# A nanobody against a Hoeflea SufE family protein

The target was a SufE family protein from an unclassified Hoeflea: MSKLQTIIDDFEYLDDWEDRYRYLIEIGKALPEMPKSEQIDENKVKGCASQVWLVAETKPGDPGDPVMIYRGDSDAHIVRGLVAIVLAATSGEKASAVENLDETALMSRLGLGEHLSTQRANGLRSMVMRIKAHAAAARAAA

The starting nanobody, numbered sequentially along the chain, was: DVQLQASGGGSVQAGGSLRLSCVASQNLADEALLGWYRQVPGSQRERVALIVEDVTKYAGSVEGRFTISRDNAKNSIYLQMNNLKPEDSAVYYCRAFLLHEYWGQGTQVTVSS

Predicted complex (target, then binder):
């Protein structure tokens, strides 16, 4: 079972808003910390109220479609949980699949649209936009 | 550690209003899950209201009558209680949760018929 599917299953099992919020904090705790040397403006996701950093790498894959590897961090605990979800959906996937991620559908499956503040929802969309941009650039360079 | 100090309880006639306050010893993060709970002797503590950032949730029994709010400048959480009923009588506790869970000491609300 994929890491993303485990997260989806846990959210579906937890039908109380407070429990889902606590779960976001818990999965954020498990997110590896990004070294301070990588917490720089170059890696910063714009459009987030909190500080969010993303680093993208590629591994060989199909011709013209490399495998994307992402790492991320944030200075806000709930946002670290959101980063963990986005990474579970994108890291290790082909760049073409990352470009086609439907973040609205993902948020809907997790019930996040009703439970996140406008600020957090917009931040999640900004992270996905940045991740897709990295995937597009990786395909162009392949 | 965060310490929470609850106040504002008291006795009031049915239909009256009270405003509960909860002051934290430190700044509360915007992402902290803040709330008010209440307990009647012999019963389990029940959730009354929650706030995180711009999202609020209420128990059905108090919706439309109670309003939770926060004032970050004063490290405070409030519960405005209007149109009080005898069944609202309880000890009210504030709570803050992020990495750890902190509870206030409680403040008694007594509503007379």
């Amino acid at each position: 079972m994929s890491k993303l599917q485990t997260i989806i299953d846990d959210f579906e099992y937890l039908d109380d808003w407070e429990d889902r919020y606590r779960y976001l904090i818990e999965i954020g705790k498990a997110l590896p910390e990004m070294p301070k040397s990588e917490q720089i403006d170059e890696n910063k996701v714009k459009g987030c109220a909190s500080q969010v950093w993303l680093v993208a790498e590629t591994k060989p894959g199909d011709p013209g479609d490399p495998v994307m590897i992402y790492r991320g961090d944030s200075d806000a605990h709930i946002v670290r949980g959101l980063v963990a979800i986005v990474l579970a959906a994108t890291s290790g996937e082909k760049a073409s699949a990352v470009e086609n991620l439907d973040e609205t559908a993902l948020m809907s499956r997790l019930g996040l649209g009703e439970h996140l503040s406008t600020q957090r929802a917009n931040g999640l969309r900004s992270m996905v936009m940045r991740i897709k941009a990295h995937a597009a650039a990786a395909r162009a360079a392949a | 550690d965060v310490q929470l100090q609850a106040s504002g309880g008291g006795s009031v006639q049915a239909g009256g209003s009270l405003r509960l306050s909860c002051v934290a010893s430190q700044n509360l993060a915007d992402e902290a899950l803040l709330g008010w709970y209440r307990q009647v002797p012999g019963s389990q503590r029940e959730r009354v209201a929650l706030i995180v950032e711009d999202v609020t949730k209420y128990a059905g029994s108090v919706e439309g009558r109670f309003t939770i709010s926060r004032d970050n400048a004063k490290n405070s959480i409030y519960l405005q209680m209007n149109n009080l009923k005898p069944e609202d009588s309880a000890v009210y506790y504030c709570r803050a949760f992020l990495l750890h869970e902190y509870w206030g000491q409680g403040t008694q609300v007594t509503v007379s018929s």

All structures and binding outcomes described here were predicted by computer, and none was measured.

## The CDR loops around target Trp17 and Tyr21

The first mutant had tryptophan in place of Glu31, in CDR1, and isoleucine in place of Val52, in CDR2. Glu31 had rested against target Ala76 and His77 and hydrogen-bonded to the main chain of His77 and Ile78, with a backbone hydrogen bond to Tyr21 as well. Val52 had touched target Trp17 and Tyr21. Predicted binding was greatly reduced, and the nanobody could not be placed reliably. Tryptophan cannot accept hydrogen bonds as a carboxylate does, a plausible cause, although the two replacements were not separated.

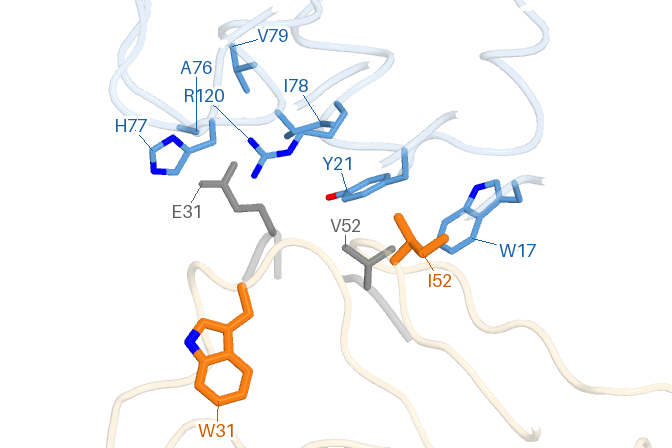
Tryptophan in place of Glu31 and isoleucine in place of Val52, overlaid on the earlier pose near target Trp17, Tyr21 and His77, with old side chains gray, new ones orange and target residues blue. Only one of the repeated predictions is pictured each time, with dashes for its possible hydrogen bonds; a bond that most other predictions lack is treated as absent in the text.

The starting design next received histidine in place of Lys57, a CDR2 residue lying against target Trp17, and methionine in place of Leu98, a CDR3 residue touching target Ile25 and His77. This pair reduced predicted binding. No dependable arrangement of the complex emerged, so contacts could not explain the loss.

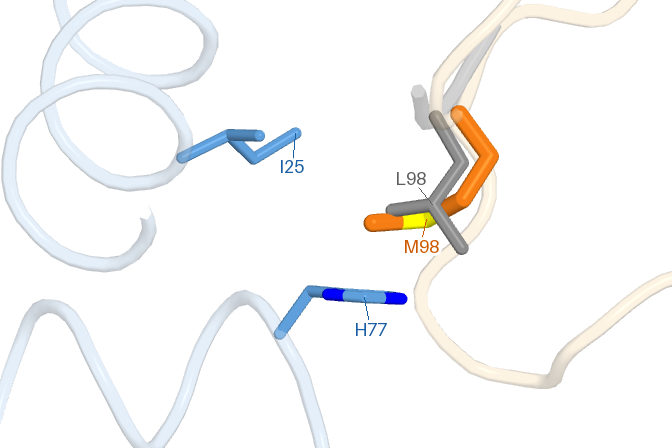
Methionine in place of Leu98, beside target Ile25 and His77.

Leucine in place of Val52 was combined with aspartate in place of Glu53. While the valine had faced target Trp17 and Tyr21, the glutamate had formed a hydrogen bond with target Ser117 and a salt bridge with Arg120. Predicted binding was essentially unchanged. The aspartate preserved both interactions and the longer leucine also reached target Ile78, but the added contact brought no evident benefit, and neither replacement was kept.

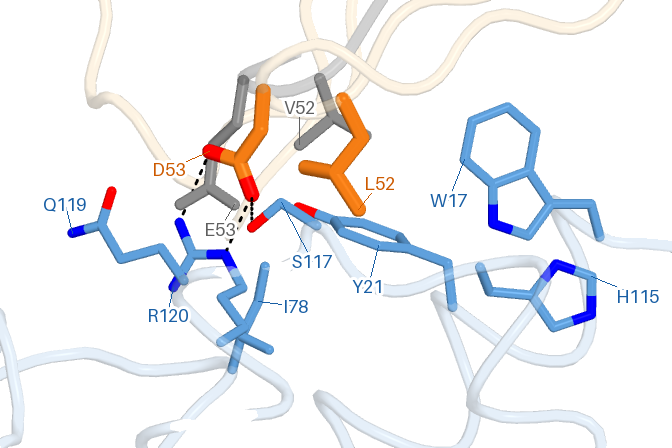
Leucine in place of Val52 and aspartate in place of Glu53, near target Tyr21, Ile78, Ser117 and Arg120.

Aspartate in place of Glu53 was then tested alone, shortening the partner of target Ser117 and Arg120. It left predicted binding about the same. The hydrogen bond to the serine disappeared while the salt bridge survived, suggesting that charge mattered more than reach. The starting sequence remained the best design so far.

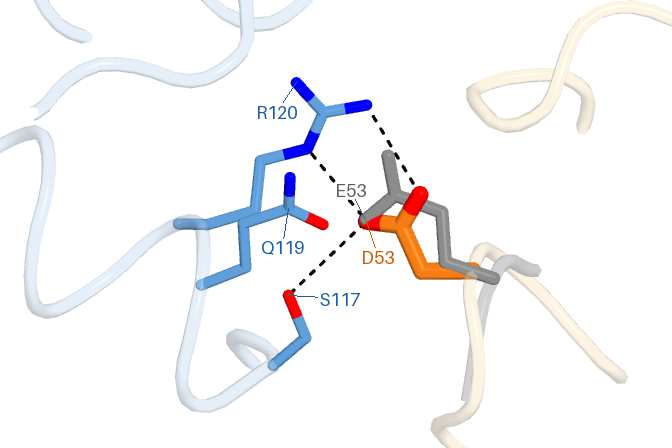
Aspartate in place of Glu53, with target Ser117, Gln119 and Arg120.

Another mutant carried glutamine in place of Val52, beside target Trp17 and Tyr21, and leucine in place of Phe97, which had leaned from CDR3 onto target Arg22. Predicted binding was improved, and both replacements were carried forward. Gln52 retained the valine's aromatic neighbors, Leu97 met target Glu18 and Tyr21 as well as Arg22, and binder Leu33 gained a backbone hydrogen bond to that tyrosine. Leucine may have fitted the helix more easily than a rigid ring, though the glutamine could also have contributed.

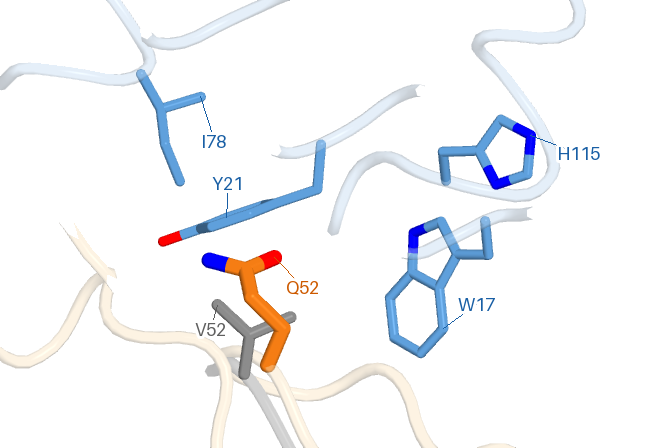
Glutamine in place of Val52, among target Trp17, Tyr21, Ile78 and His115.

## Contacts near target Ser117 and His77

In CDR2 of this design, arginine in place of Leu50 accompanied glutamine in place of Asp54. The old residues had touched target Trp17 and Ser117, respectively. The result was reduced predicted binding. Arg50 still lay against the tryptophan, but binder Leu33, Gln52 and Lys57 all lost contact with it, and Gln54 found no lasting partner. The long, charged arginine may have disturbed the packing around the ring.

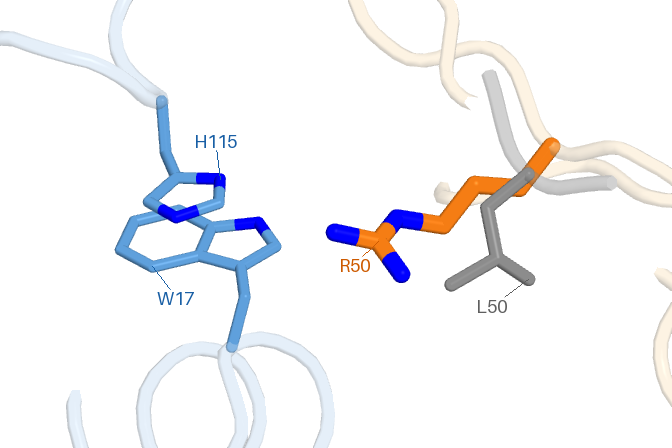
Arginine in place of Leu50, near target Trp17 and His115.

Lysine in place of Glu31 and isoleucine in place of Glu53 changed two acidic residues, one bonded to the target's main chain at His77 and Ile78, the other to its Ser117 and Arg120. Predicted binding was sharply reduced, with no trustworthy model of the complex. Lysine donates hydrogen bonds instead of accepting them, and isoleucine cannot form a salt bridge, so either could have been responsible.

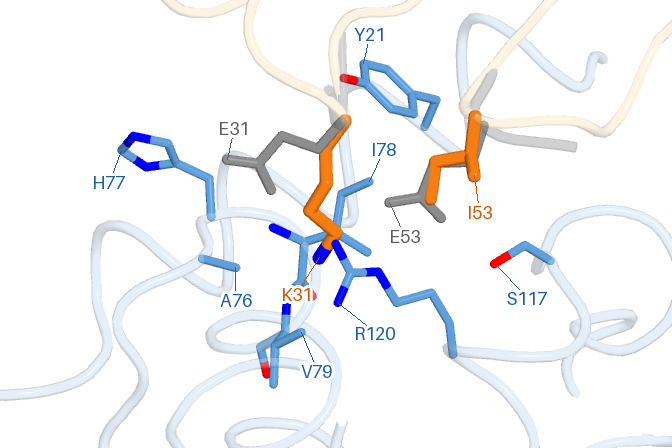
Lysine in place of Glu31 and isoleucine in place of Glu53, overlaid on the earlier pose near target His77, Ile78, Ser117 and Arg120.

Isoleucine in place of Glu31, at the same stretch of target main chain, came with phenylalanine in place of Lys57. The lysine had touched target Trp17 and hydrogen-bonded to the backbone of Glu114. Here too predicted binding was greatly reduced, and the nanobody's position became uncertain. Both new side chains were nonpolar, so the loss of hydrogen bonding was a likely cause.

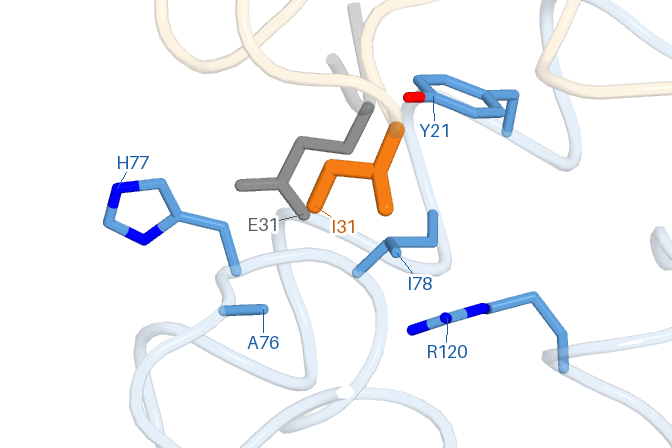
Isoleucine in place of Glu31, beside target Ala76, His77 and Ile78.

The next mutant had tyrosine in place of Lys57, the partner of target Trp17 and Glu114, and arginine in place of Leu99, a CDR3 neighbor of target His77. Predicted binding was reduced. Arg99 hydrogen-bonded to the histidine and reached target Lys29, while Tyr57 kept the tryptophan contact but lost the backbone bond. That loss, or the approach of arginine to a positive lysine, may have outweighed the new bond.

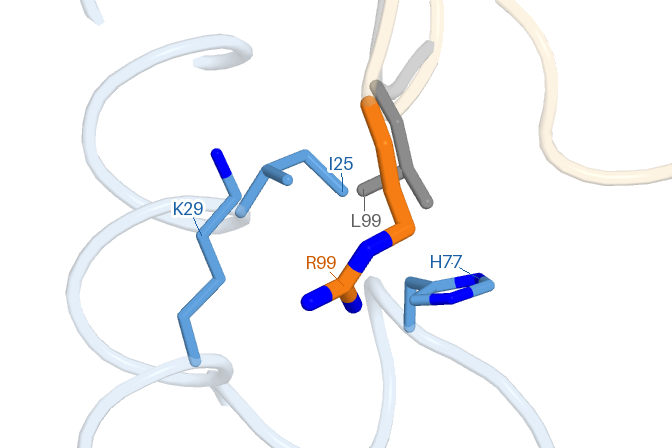
Arginine in place of Leu99, with target Ile25, Lys29 and His77.

## Along the target helix from Trp17 to Ile25

The best design so far, still the one with Gln52 and Leu97, was given isoleucine in place of Leu50, which had rested on target Trp17. There was little change in predicted binding, and leucine was retained. Ile50 made no persistent target contact, and binder Leu33 and Gln52 also parted from the tryptophan, implying that some packing on this ring was dispensable.

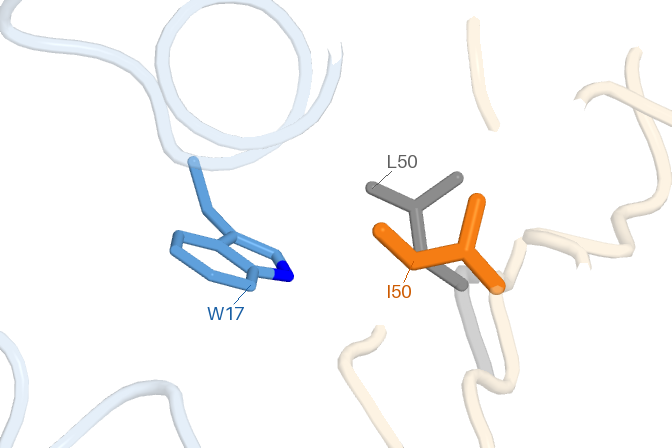
Isoleucine in place of Leu50, near target Trp17.

Methionine in place of Leu33 altered a CDR1 residue that sat against target Trp17, Glu18 and Tyr21. This single replacement improved predicted binding and was adopted. Met33 kept those neighbors and the backbone hydrogen bond to the tyrosine, to which binder Leu97 now made a backbone bond as well. The flexible, unbranched side chain perhaps let both loops settle better on the helix.

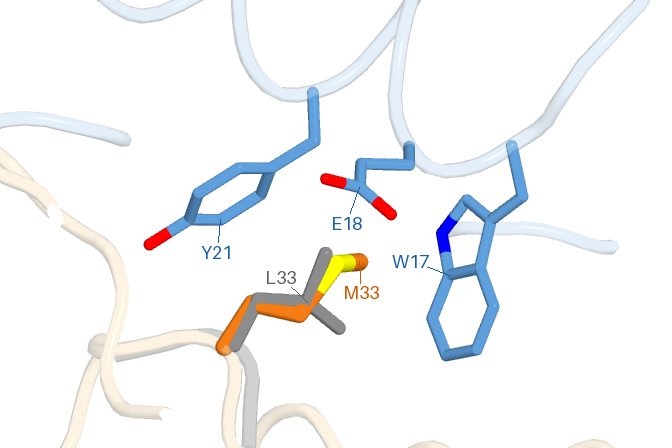
Methionine in place of Leu33, with target Trp17, Glu18 and Tyr21.

With Met33 present, threonine in place of Leu50 again changed a contact with target Trp17. Predicted binding was improved, making this the best design so far. Like isoleucine, threonine had no stable contact with the target. Binder Gln52 and Val55 left the tryptophan and Asp54 left target Ser117, while binder Lys57 gained target His115. A smaller, more polar residue may have let CDR2 shift favorably, but the contacts did not fully explain the gain.

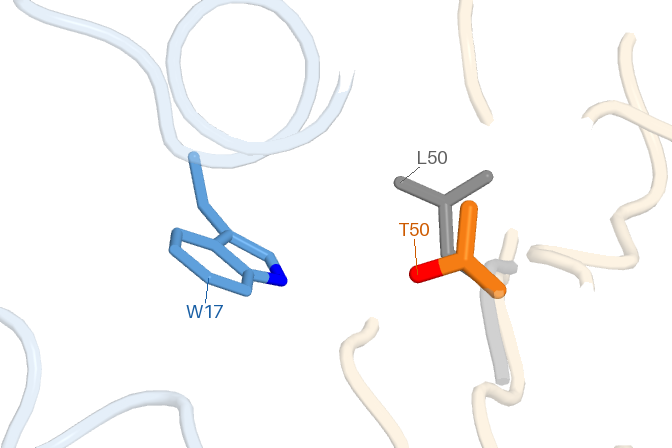
Threonine in place of Leu50, near target Trp17.

Leucine in place of Val55, in CDR2 beside target Ser117, was paired with isoleucine in place of Leu97, then touching target Tyr21 and Arg22. Together they reduced predicted binding. Leu55 met target His115 instead of the serine, and Ile97 kept the tyrosine but exchanged target Arg22 for Glu18. Extra bulk at position 55 or branching near the backbone at position 97 may have spoiled the fit.

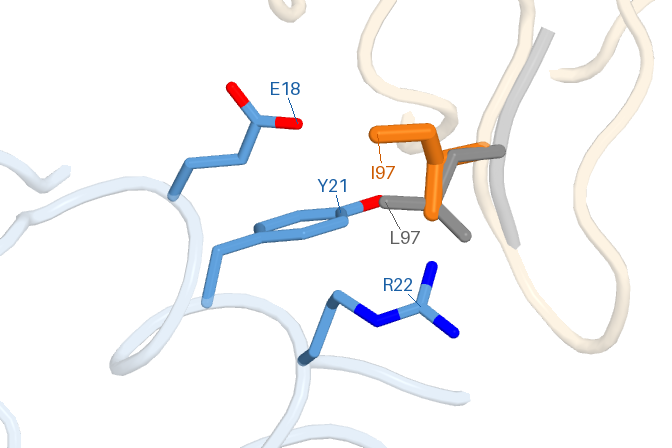
Isoleucine in place of Leu97, with target Glu18, Tyr21 and Arg22.

A CDR3 mutant combined phenylalanine in place of Leu97 with glycine in place of Leu98. The first leucine had covered target Tyr21 and Arg22, the second target Ile25 and His77. A large reduction in predicted binding followed. Phe97 kept both neighbors without the backbone bond to the tyrosine, Gly98 only grazed the helix, and binder Glu101 lost its salt bridge to target Arg22. Glycine probably cost hydrophobic packing and loosened the loop, although its effect was not isolated.

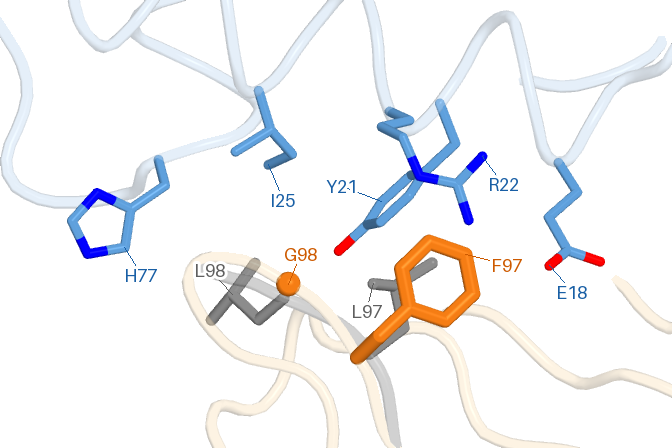
Phenylalanine in place of Leu97 and glycine in place of Leu98, near target Tyr21, Arg22, Ile25 and His77.

## The surface around target Ile78 and Arg120

The design carrying Thr50 then received threonine in place of Ala32, which had only brushed target Tyr21 from CDR1, and aspartate in place of Glu53, the partner of target Ser117 and Arg120. Predicted binding was improved, and both were kept. Thr32 remained a marginal contact, Asp53 held the salt bridge without the serine bond, and binder Leu97 regained target Glu18. Aspartate alone had been neutral earlier, which hinted at a role for threonine, but the background had changed and the contacts gave no clear explanation.

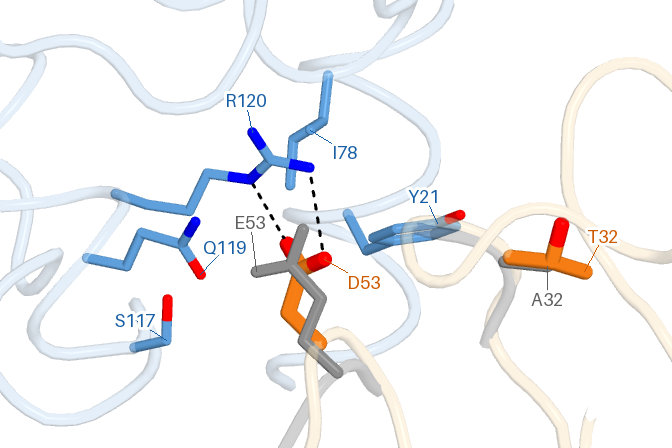
Threonine in place of Ala32 and aspartate in place of Glu53, near target Tyr21, Ile78, Ser117 and Arg120.

Valine in place of Glu31 was tested alone on that design. The glutamate had been hydrogen-bonded to target His77 as well as to the main chain there and at Ile78. Predicted binding was severely reduced, and no reliable placement was found. The replacement of Glu31 was thus sufficient to cause the loss, most likely because valine, like the other residues tried there, lacked the carboxylate.

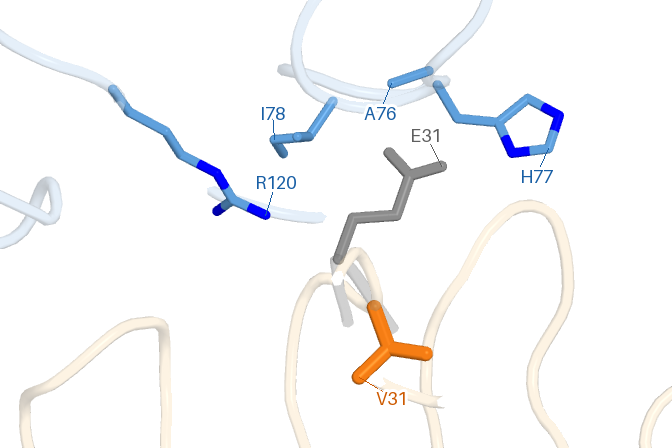
Valine in place of Glu31, beside target Ala76, His77 and Ile78.

## The interface as a whole

The best design overall carried Thr32, Met33, Thr50, Gln52, Asp53 and Leu97. Its interface was modelled with confidence, and its predicted binding was greatly improved over the start.

Its sequence was: DVQLQASGGGSVQAGGSLRLSCVASQNLADETMLGWYRQVPGSQRERVATIQDDVTKYAGSVEGRFTISRDNAKNSIYLQMNNLKPEDSAVYYCRALLLHEYWGQGTQVTVSS

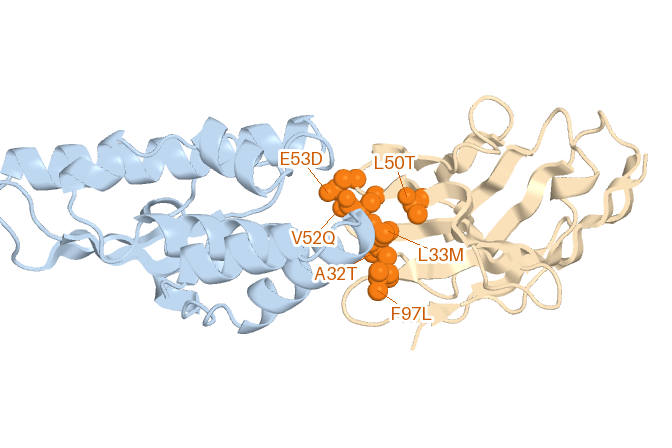
The whole final complex, with the target pale blue, the binder pale orange and the side chains that differ from the start as orange spheres.

Above all, the predictions favored glutamate at binder position 31, bonded to the target's main chain at His77 and Ile78. Along the target helix they favored aliphatic or flexible nonpolar side chains, with methionine at binder position 33 and leucines at 97 to 99, though the leucines were tested only in paired replacements. Around these, binder Tyr37, Arg47 and Arg95 engaged the acidic patch of target Asp16 and Glu18, and binder Glu101 paired with target Arg22; none of these was varied.

In CDR2, the favored design had a small polar residue at position 50, glutamine at 52 against target Tyr21, an acid at 53 for target Arg120, and lysine at 57 against target Trp17 and His115. More contact with target Trp17 was not in itself an advantage. The predictions argued most firmly against replacing binder Glu31 and, on the evidence of paired replacements, against arginine at positions 50 or 99, aromatic rings at 57 and glycine at 98.